Interface edits in a nanobody designed against a Mytilus zinc finger DNA binding protein

The surface covered by the nanobody was mainly a helical stretch of the target, a zinc finger DNA binding protein from Mytilus, together with neighboring strands and a loop. All structures and effects on binding described here were computed, and none was measured.

Target sequence, possibly one domain of the protein: MASQEQFDDLKTLIMGIDKKVTVFSTQLNKVERNLTSMINEVKADVNVLNVKYETSHKELKSLRNDFTELEEVFKGMDAQIQFIENDKLEKQKIELQKQIDDLKEQAVLLEKHDRKYNILIYGIDDTKKDENVYAITRKLFSEDMHIDERKANAIPIANAHRVPTHGKGPKPIIVRFLHFGDKQLIMSNAHNLKGKKIRILDDLPISMKEERYLLSHNAYKIRKRDKLQTRIRAKGAHMTLETRKNSSEEWSTWG

Starting nanobody: EVQLVESGGRLVRTGGSLRLSCAASGLTFRLYLMSWFRQAPGKEREVVADISRNGSLMWHADFVKGRFTISRDNAKNTVYLQMNSLKPEDTAVYYCARIEVTDDGYTKHWGQGTQVTVSS

The predicted pose of the binder on its target:
Amino acid sequence: MASQEQFDDLKTLIMGIDKKVTVFSTQLNKVERNLTSMINEVKADVNVLNVKYETSHKELKSLRNDFTELEEVFKGMDAQIQFIENDKLEKQKIELQKQIDDLKEQAVLLEKHDRKYNILIYGIDDTKKDENVYAITRKLFSEDMHIDERKANAIPIANAHRVPTHGKGPKPIIVRFLHFGDKQLIMSNAHNLKGKKIRILDDLPISMKEERYLLSHNAYKIRKRDKLQTRIRAKGAHMTLETRKNSSEEWSTWG
Amino acid sequence: EVQLVESGGRLVRTGGSLRLSCAASGLTFRLYLMSWFRQAPGKEREVVADISRNGSLMWHADFVKGRFTISRDNAKNTVYLQMNSLKPEDTAVYYCARIEVTDDGYTKHWGQGTQVTVSS
């Protein structure tokens, strides 16, 4: 009698437990389905992002290749432009420089031609008022240079005057001869002034005087270091430095 | 009278560069050949470089050739000496000079000088 009642109570307890287990199993299945769905959504989103990434990566690579090709074209074009501009400018520079050099040389030759009738006389005192430069010059020719007095007084002089100078000492006298032959006569007698304070020189263009000064540095070095004789001579529009070992040898051009 | 004022001298390391300037007073600057000279202690003053009135002719001493360059700007009444690849031997007082060139010689007019010192 008591065992049947106990059996029925145990049966009810077992059925309650079974019901709870079924409910928990259903809830677990629902949770599993929800998690599986969420995982699948995440997987789908990741796949979409991967496709977008690969597409973007391909597009960037293509754009980079296009940019590289364009850069190479620009480098080639820039090199061609630089070459054309530099070559054209260099050729024009060379031609213009040649024309400038020719014009400078022509200007020196014209100045030399204009000055060829002139001499410069240095070392004549200029302290007297009312000096007659013509008379002084003719007296120099006859008395100091030993030219016949009648001949010295007959030489046609186109102009004679003192020339301003920044240097110390008496102002030089410039004398322009009418005839070149008369200048040559005076210059050929310049050796008679040896040992006197008076000097007679050609009237050179200033550019040739500057060139002579520059060459004088080389001449000094050659005389001191190499023990050679030196001289500086006009040749056309330029000055030329010449050297020789001794007076028995011919002059040779230096440089 | 024309006055010459050098500037730009200073202490420089070996291999360094320096530019000297010489300012001239007066309107006659363009009428003169200009020079740079130098004088080391206990040595004679020596010519370094020359430039003609219009800048068309230049001369440089062998000991500075390829390293120093003379130039002038007649609009500014200024002559320059560009000094590159400086050596201790270049240590000296550098003088600017105005040269009046004649058929029988030349006349020099000096500036005050500027000290250049090259350290090893």

Residues are numbered sequentially along each chain, without an antibody numbering scheme. In the starting model, binder L33, I99, V101 and Y106 gathered around target Y213, while CDR2 lay along target I206, E210, E211, L214, H217 and N218. The acidic CDR3 residues D103 and D104 formed salt bridges with target K209 and R199, respectively.

In round 1, the CDR3 edits I99->L, V101->I and Y106->W shifted predicted binding very unfavorably. All three original residues had rested against target Y213, and the variant could not be placed reliably. Added bulk or altered branching may have crowded the tyrosine, but no single edit could be blamed.

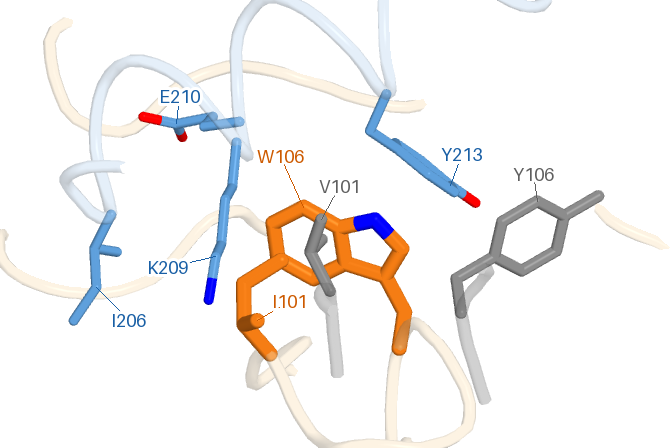
Binder edits V101->I and Y106->W near target I206, K209, E210 and Y213, with old side chains in gray, new ones in orange and target residues in blue. Only one of the repeated predictions is pictured each time, with dashes for its possible hydrogen bonds; the discussion ignores those that don't recur across predictions.

For round 2, with L33->I in CDR1 and D103->M and Y106->K in CDR3, predicted binding was far lower. The edits removed the charge that had paired with target K209 and changed two neighbors of target Y213. No dependable pose emerged to show which change mattered, and the starting design was retained.

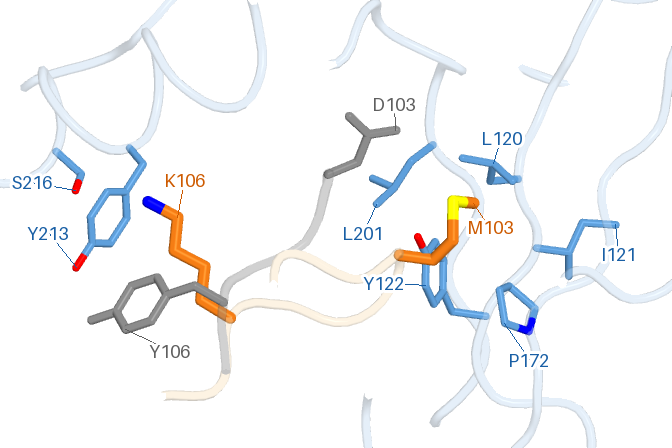
Binder edits D103->M and Y106->K, overlaid on the earlier pose, near target Y122, L201 and Y213.

Round 3 combined S52->V in CDR2 with I99->V and Y106->P in CDR3, and was predicted to stabilize binding. Whereas serine had only grazed target E210, valine packed against both E210 and L214, plausibly giving the helix better nonpolar cover. The smaller V99 and P106 both stayed on target Y213.

Elsewhere, binder L57 moved from target E211 to L214 and binder V101 reached target E210, while binder D103 lost its backbone hydrogen bond to target R212 and binder D104 left target L201. The gain could not be assigned to one edit. All three were carried forward in the best design so far.

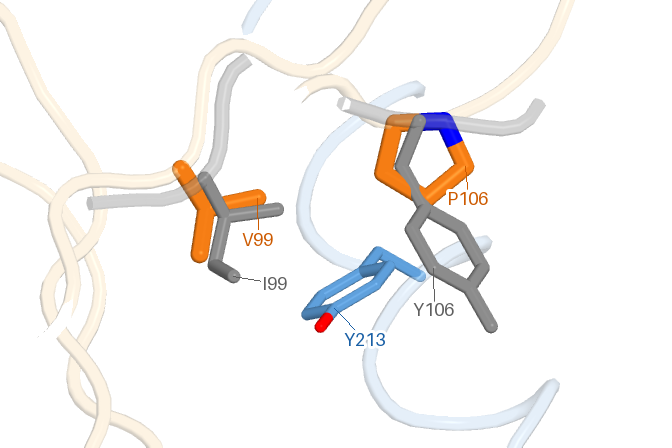
Binder edits Y106->P and I99->V beside target Y213.

With T107->Q in CDR3, in round 4, the complex was expected to form about as readily as before. The longer glutamine settled against target loop residue G167, which threonine had scarcely reached, and binder D62 gained a salt bridge to target R225. These added contacts brought no evident benefit, and the edit was not kept.

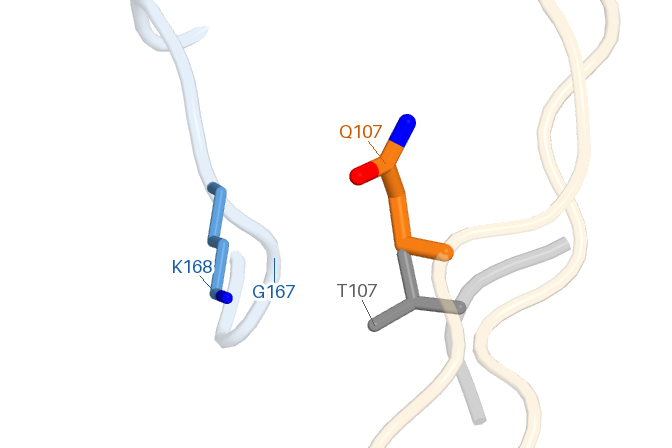
Binder edit T107->Q beside target G167 and K168.

Predicted affinity after V101->Y in CDR3, in round 5, was greatly reduced. Valine had sat among target K209, E210 and Y213, and the tyrosine variant had no well-defined placement. A space suited to a small branched side chain probably could not hold a large aromatic ring.

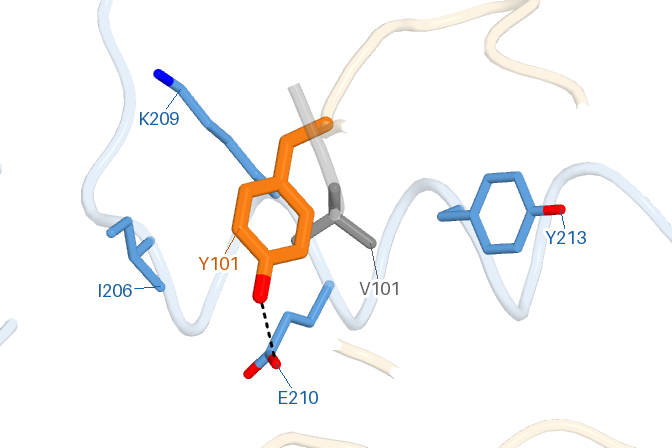
Binder edit V101->Y among target I206, K209, E210 and Y213.

Taken on its own in round 6, T102->M in CDR3 appeared neutral for predicted binding. Methionine lay against target Y122 and T165, where threonine had only brushed Y122, and binder D104 gained packing with target R199. The contacts did not explain the lack of gain, and threonine was retained.

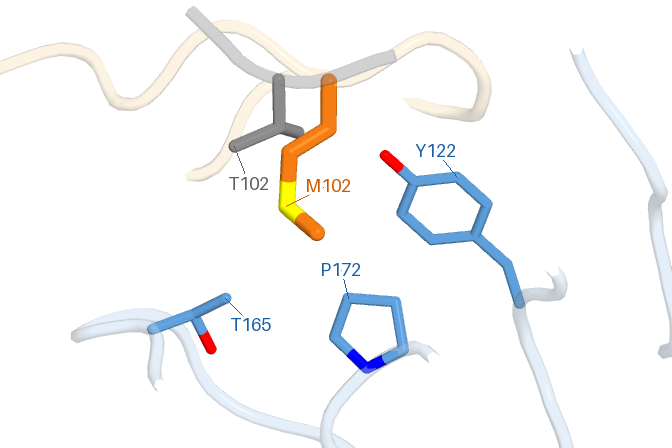
Binder edit T102->M near target Y122, T165 and P172.

In round 7, placing Y32->S and L33->I in CDR1 and D103->A in CDR3 shifted modelled binding unfavorably. Binder position 32 lost its faint contact with target H166, whereas isoleucine preserved the packing on target E210 and Y213. Alanine still met target Y122 but gave up target L201 and the salt bridges to K209 and R212. Binder V101 and D104 also lost packing, so a looser CDR3 may have contributed.

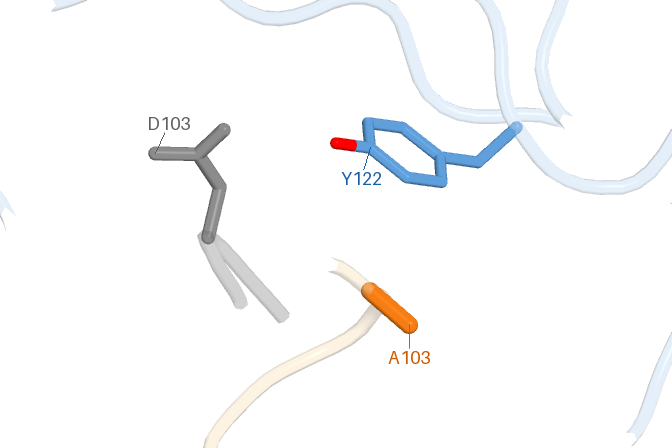
Binder edit D103->A beside target Y122, with the old binder overlaid on the new pose.

For round 8, with W59->L in CDR2 and E100->D and T102->V in CDR3, computed binding was steady. Leucine still covered target L214 and H217 but could not donate the tryptophan's hydrogen bond to N218. Aspartate stayed on target H166, and valine met target I206, with a backbone hydrogen bond to K209. Binder D103 traded target L201 and K209 for hydrogen bonds to the target loop at T165 and G167. Gains and losses may have balanced, and the edits were set aside.

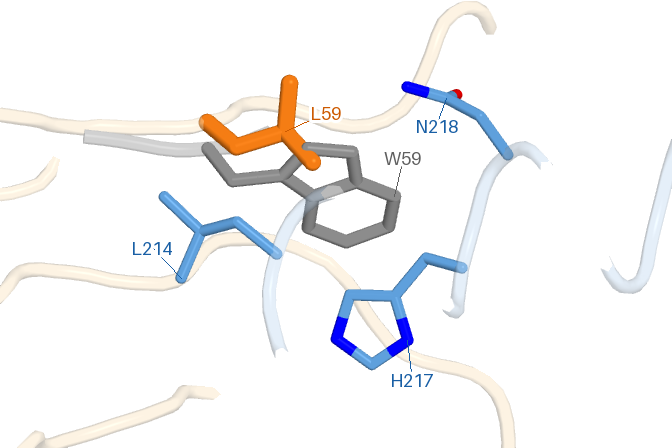
Binder edit W59->L near target L214, H217 and N218.

Round 9 introduced D50->T, R53->G and L57->F, all in CDR2, and was predicted to be strongly destabilizing for binding. Binder D50 had hydrogen-bonded to target H217, binder R53 had paired with target E210, and binder D50 and L57 had both touched target L214. The variant's position was uncertain, perhaps because so much of the grip on the helix changed at once.

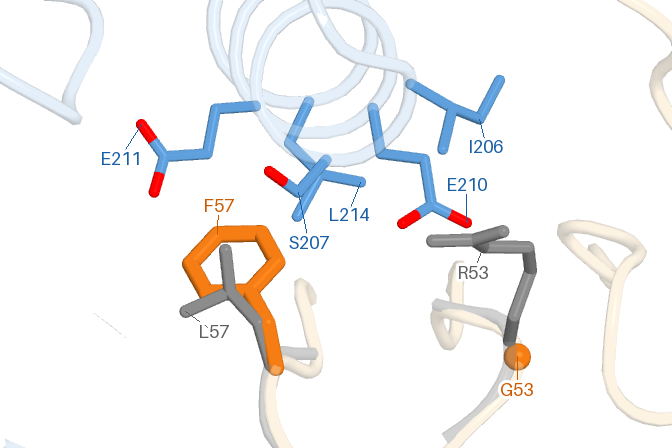
Binder edits R53->G and L57->F, overlaid on the earlier pose, near target I206, E210 and L214.

When the binder underwent V52->R in CDR2 and V99->W and D104->F in CDR3, in round 10, the complex was expected to form far less readily. The valines had fitted against target E210, L214 and Y213, and the aspartate had paired with target R199. Crowding along the helix was a plausible cause, although there was no trustworthy pose to confirm it.

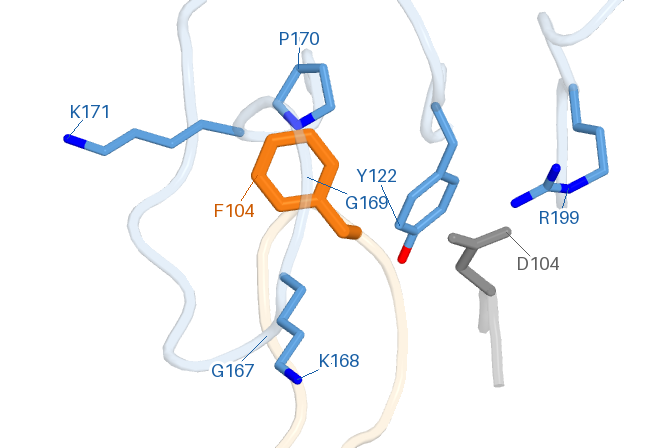
Binder edit D104->F, overlaid on the earlier pose, near target Y122, K168 and R199.

Modelled affinity after R53->M and W59->S in CDR2 and E100->L in CDR3, in round 11, was sharply reduced. Methionine could not replace the salt bridge to target E210, serine offered little surface for target L214 and H217, and leucine removed a charge beside target H166. Any of these could have contributed, and the binding mode was unresolved.

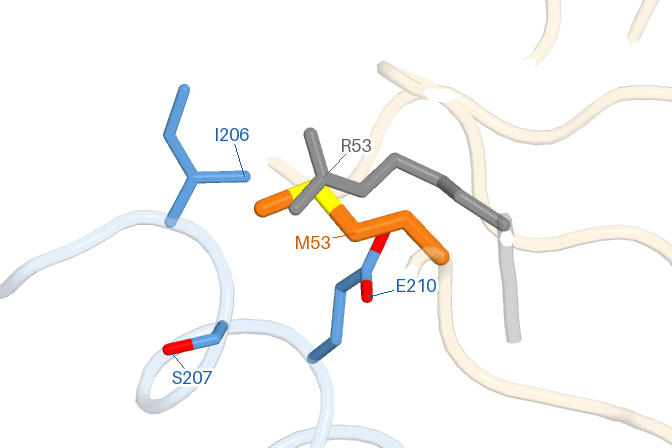
Binder edit R53->M near target I206, S207 and E210.

By itself, K108->Y in CDR3, in round 12, appeared to make little difference to predicted binding. Lysine had made only glancing contact with target Y213, whereas tyrosine packed against it and formed a hydrogen bond. That target ring may already have been adequately covered. The edit was not adopted.

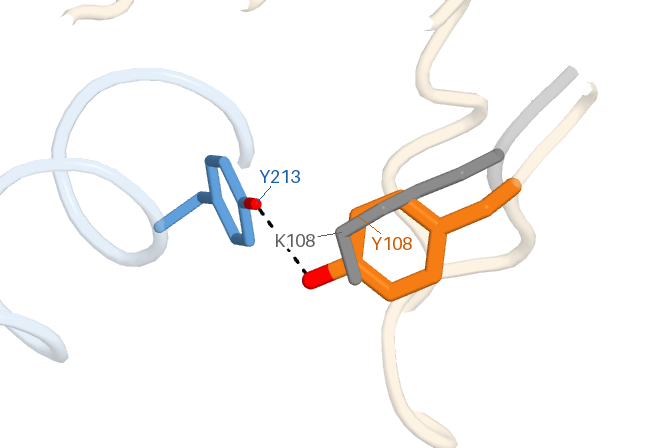
Binder edit K108->Y beside target Y213.

In round 13, R53->G in CDR2, placed alone in the best design so far, shifted predicted binding unfavorably. Glycine kept the backbone hydrogen bond to target E210 but lost the salt bridge and the packing on I206 and E210. Binder D103 also stopped packing against target K209. The arginine's charge, its long aliphatic stem or both therefore seemed useful. The loss was smaller than in round 9, suggesting that the other edits there had added to the damage.

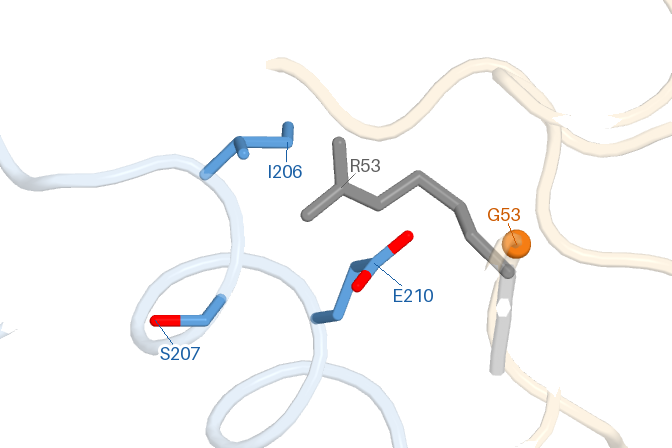
Binder edit R53->G near target I206, S207 and E210.

For D103->N in CDR3, in round 14, predicted binding held steady. The neutral amide gave up the salt bridges to target K209 and R212, but hydrogen-bonded to R212 and the backbone of target D202, and added target L120 to its packing on Y122 and L201. A negative charge thus seemed dispensable when other polar contacts replaced it. Aspartate was retained.

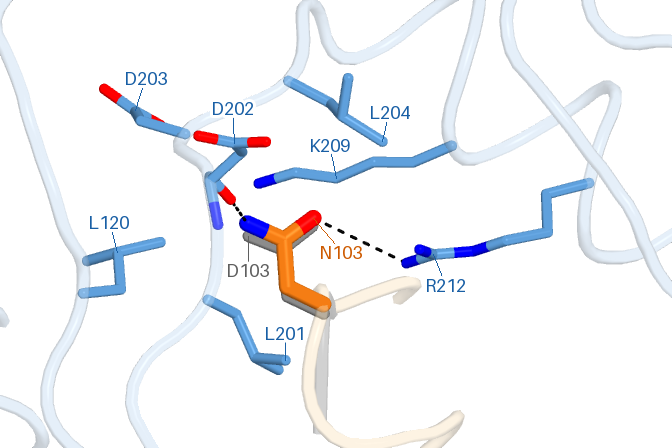
Binder edit D103->N near target L120, L201, D202, K209 and R212.

Round 15 brought together V101->A, D103->F and D104->F in CDR3, and was computed to destabilize binding severely. Alanine shortened the side chain that had met target K209, E210 and Y213, while bulky rings replaced the acids paired with target K209, R212 and R199. No credible complex was obtained, and these effects could not be separated.

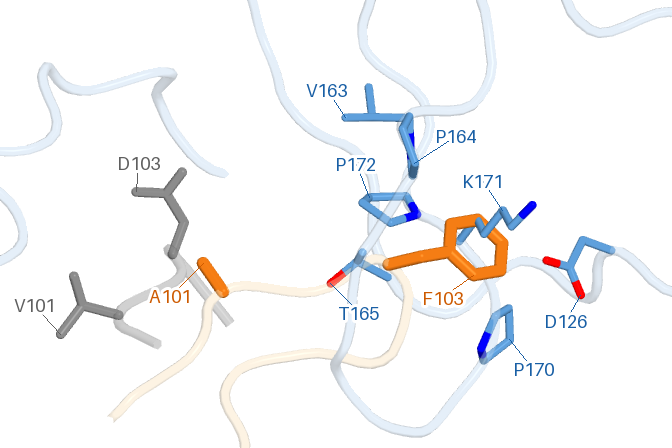
Binder edits D103->F and V101->A, overlaid on the earlier pose, near target D126, T165, K171 and P172.

With L33->G and S35->M in CDR1 and T107->V in CDR3, in round 16, the complex was predicted to form much less readily. Binder L33 had packed against target E210 and Y213, whereas binder S35 and T107 had only skimmed target Y213 and G167, respectively. Losing the leucine or adding bulk near the tyrosine may have spoiled the fit, but the pose was too uncertain to tell.

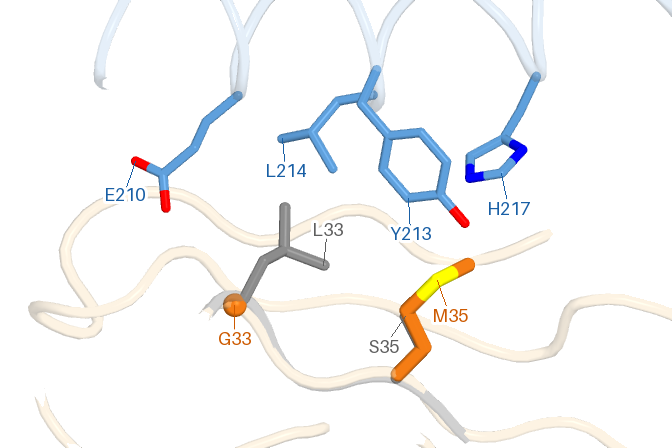
Binder edits L33->G and S35->M, overlaid on the earlier pose, near target E210, Y213, L214 and H217.

Predicted affinity after D104->P in CDR3, in round 17, was improved. Proline stayed on target Y122 and packed against target R199 in place of the salt bridge. Binder T102 gained a backbone hydrogen bond to target Y122, while binder D103 lost its contacts with target L201 and K209. Because proline restricts the backbone, it may have held the loop in a shape suited to the target strands, outweighing the lost charge pairs. The edit was kept.

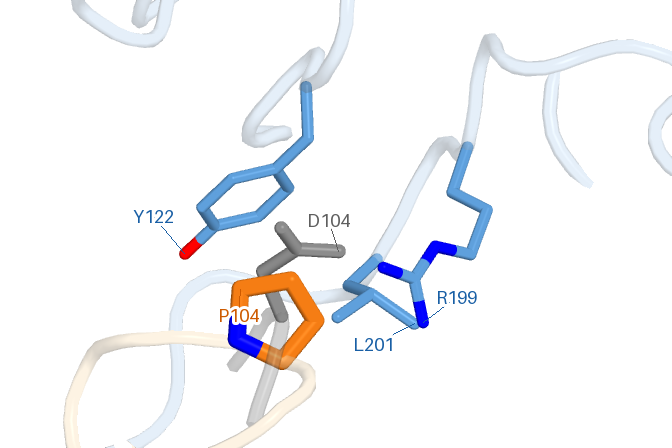
Binder edit D104->P near target Y122, R199 and L201.

The best design overall carried S52->V, I99->V, D104->P and Y106->P. Its predicted binding was far better than that of the starting nanobody, although its interface was modelled with only moderate confidence.

Final nanobody: EVQLVESGGRLVRTGGSLRLSCAASGLTFRLYLMSWFRQAPGKEREVVADIVRNGSLMWHADFVKGRFTISRDNAKNTVYLQMNSLKPEDTAVYYCARVEVTDPGPTKHWGQGTQVTVSS

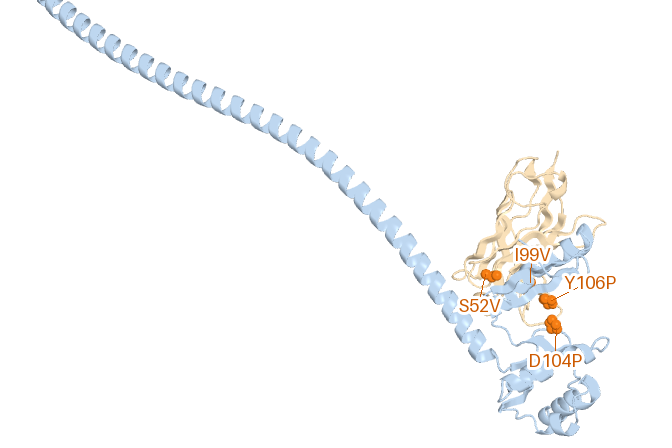
The whole final complex, with the target in pale blue, the binder in pale orange and side chains that differ from the start as orange spheres.

The predictions favored compact nonpolar side chains around target Y213, supplied by binder L33, V99, V101 and P106. Along the same helix, they favored arginine at binder position 53 against target I206 and E210, with binder V52, L57 and W59 covering target L214 and binder D50 hydrogen-bonding to target H217. Leucine was tolerated at position 59 alongside other edits. At target Y122 and R199, proline was preferred to aspartate at binder position 104, while position 103 accepted aspartate or asparagine. The evidence was most direct for binder positions 53, 101, 103 and 104, which were edited singly.

The predictions argued against tyrosine at binder position 101 and against removing the R53 side chain. Less conclusively, they also disfavored combinations that put bulky residues against the helix or at binder positions 103 and 104, or that stripped the side chain from L33. Extra contacts from binder positions 102, 107 and 108 brought no predicted gain, so close fit at the existing interface appeared to matter more than extending its edges.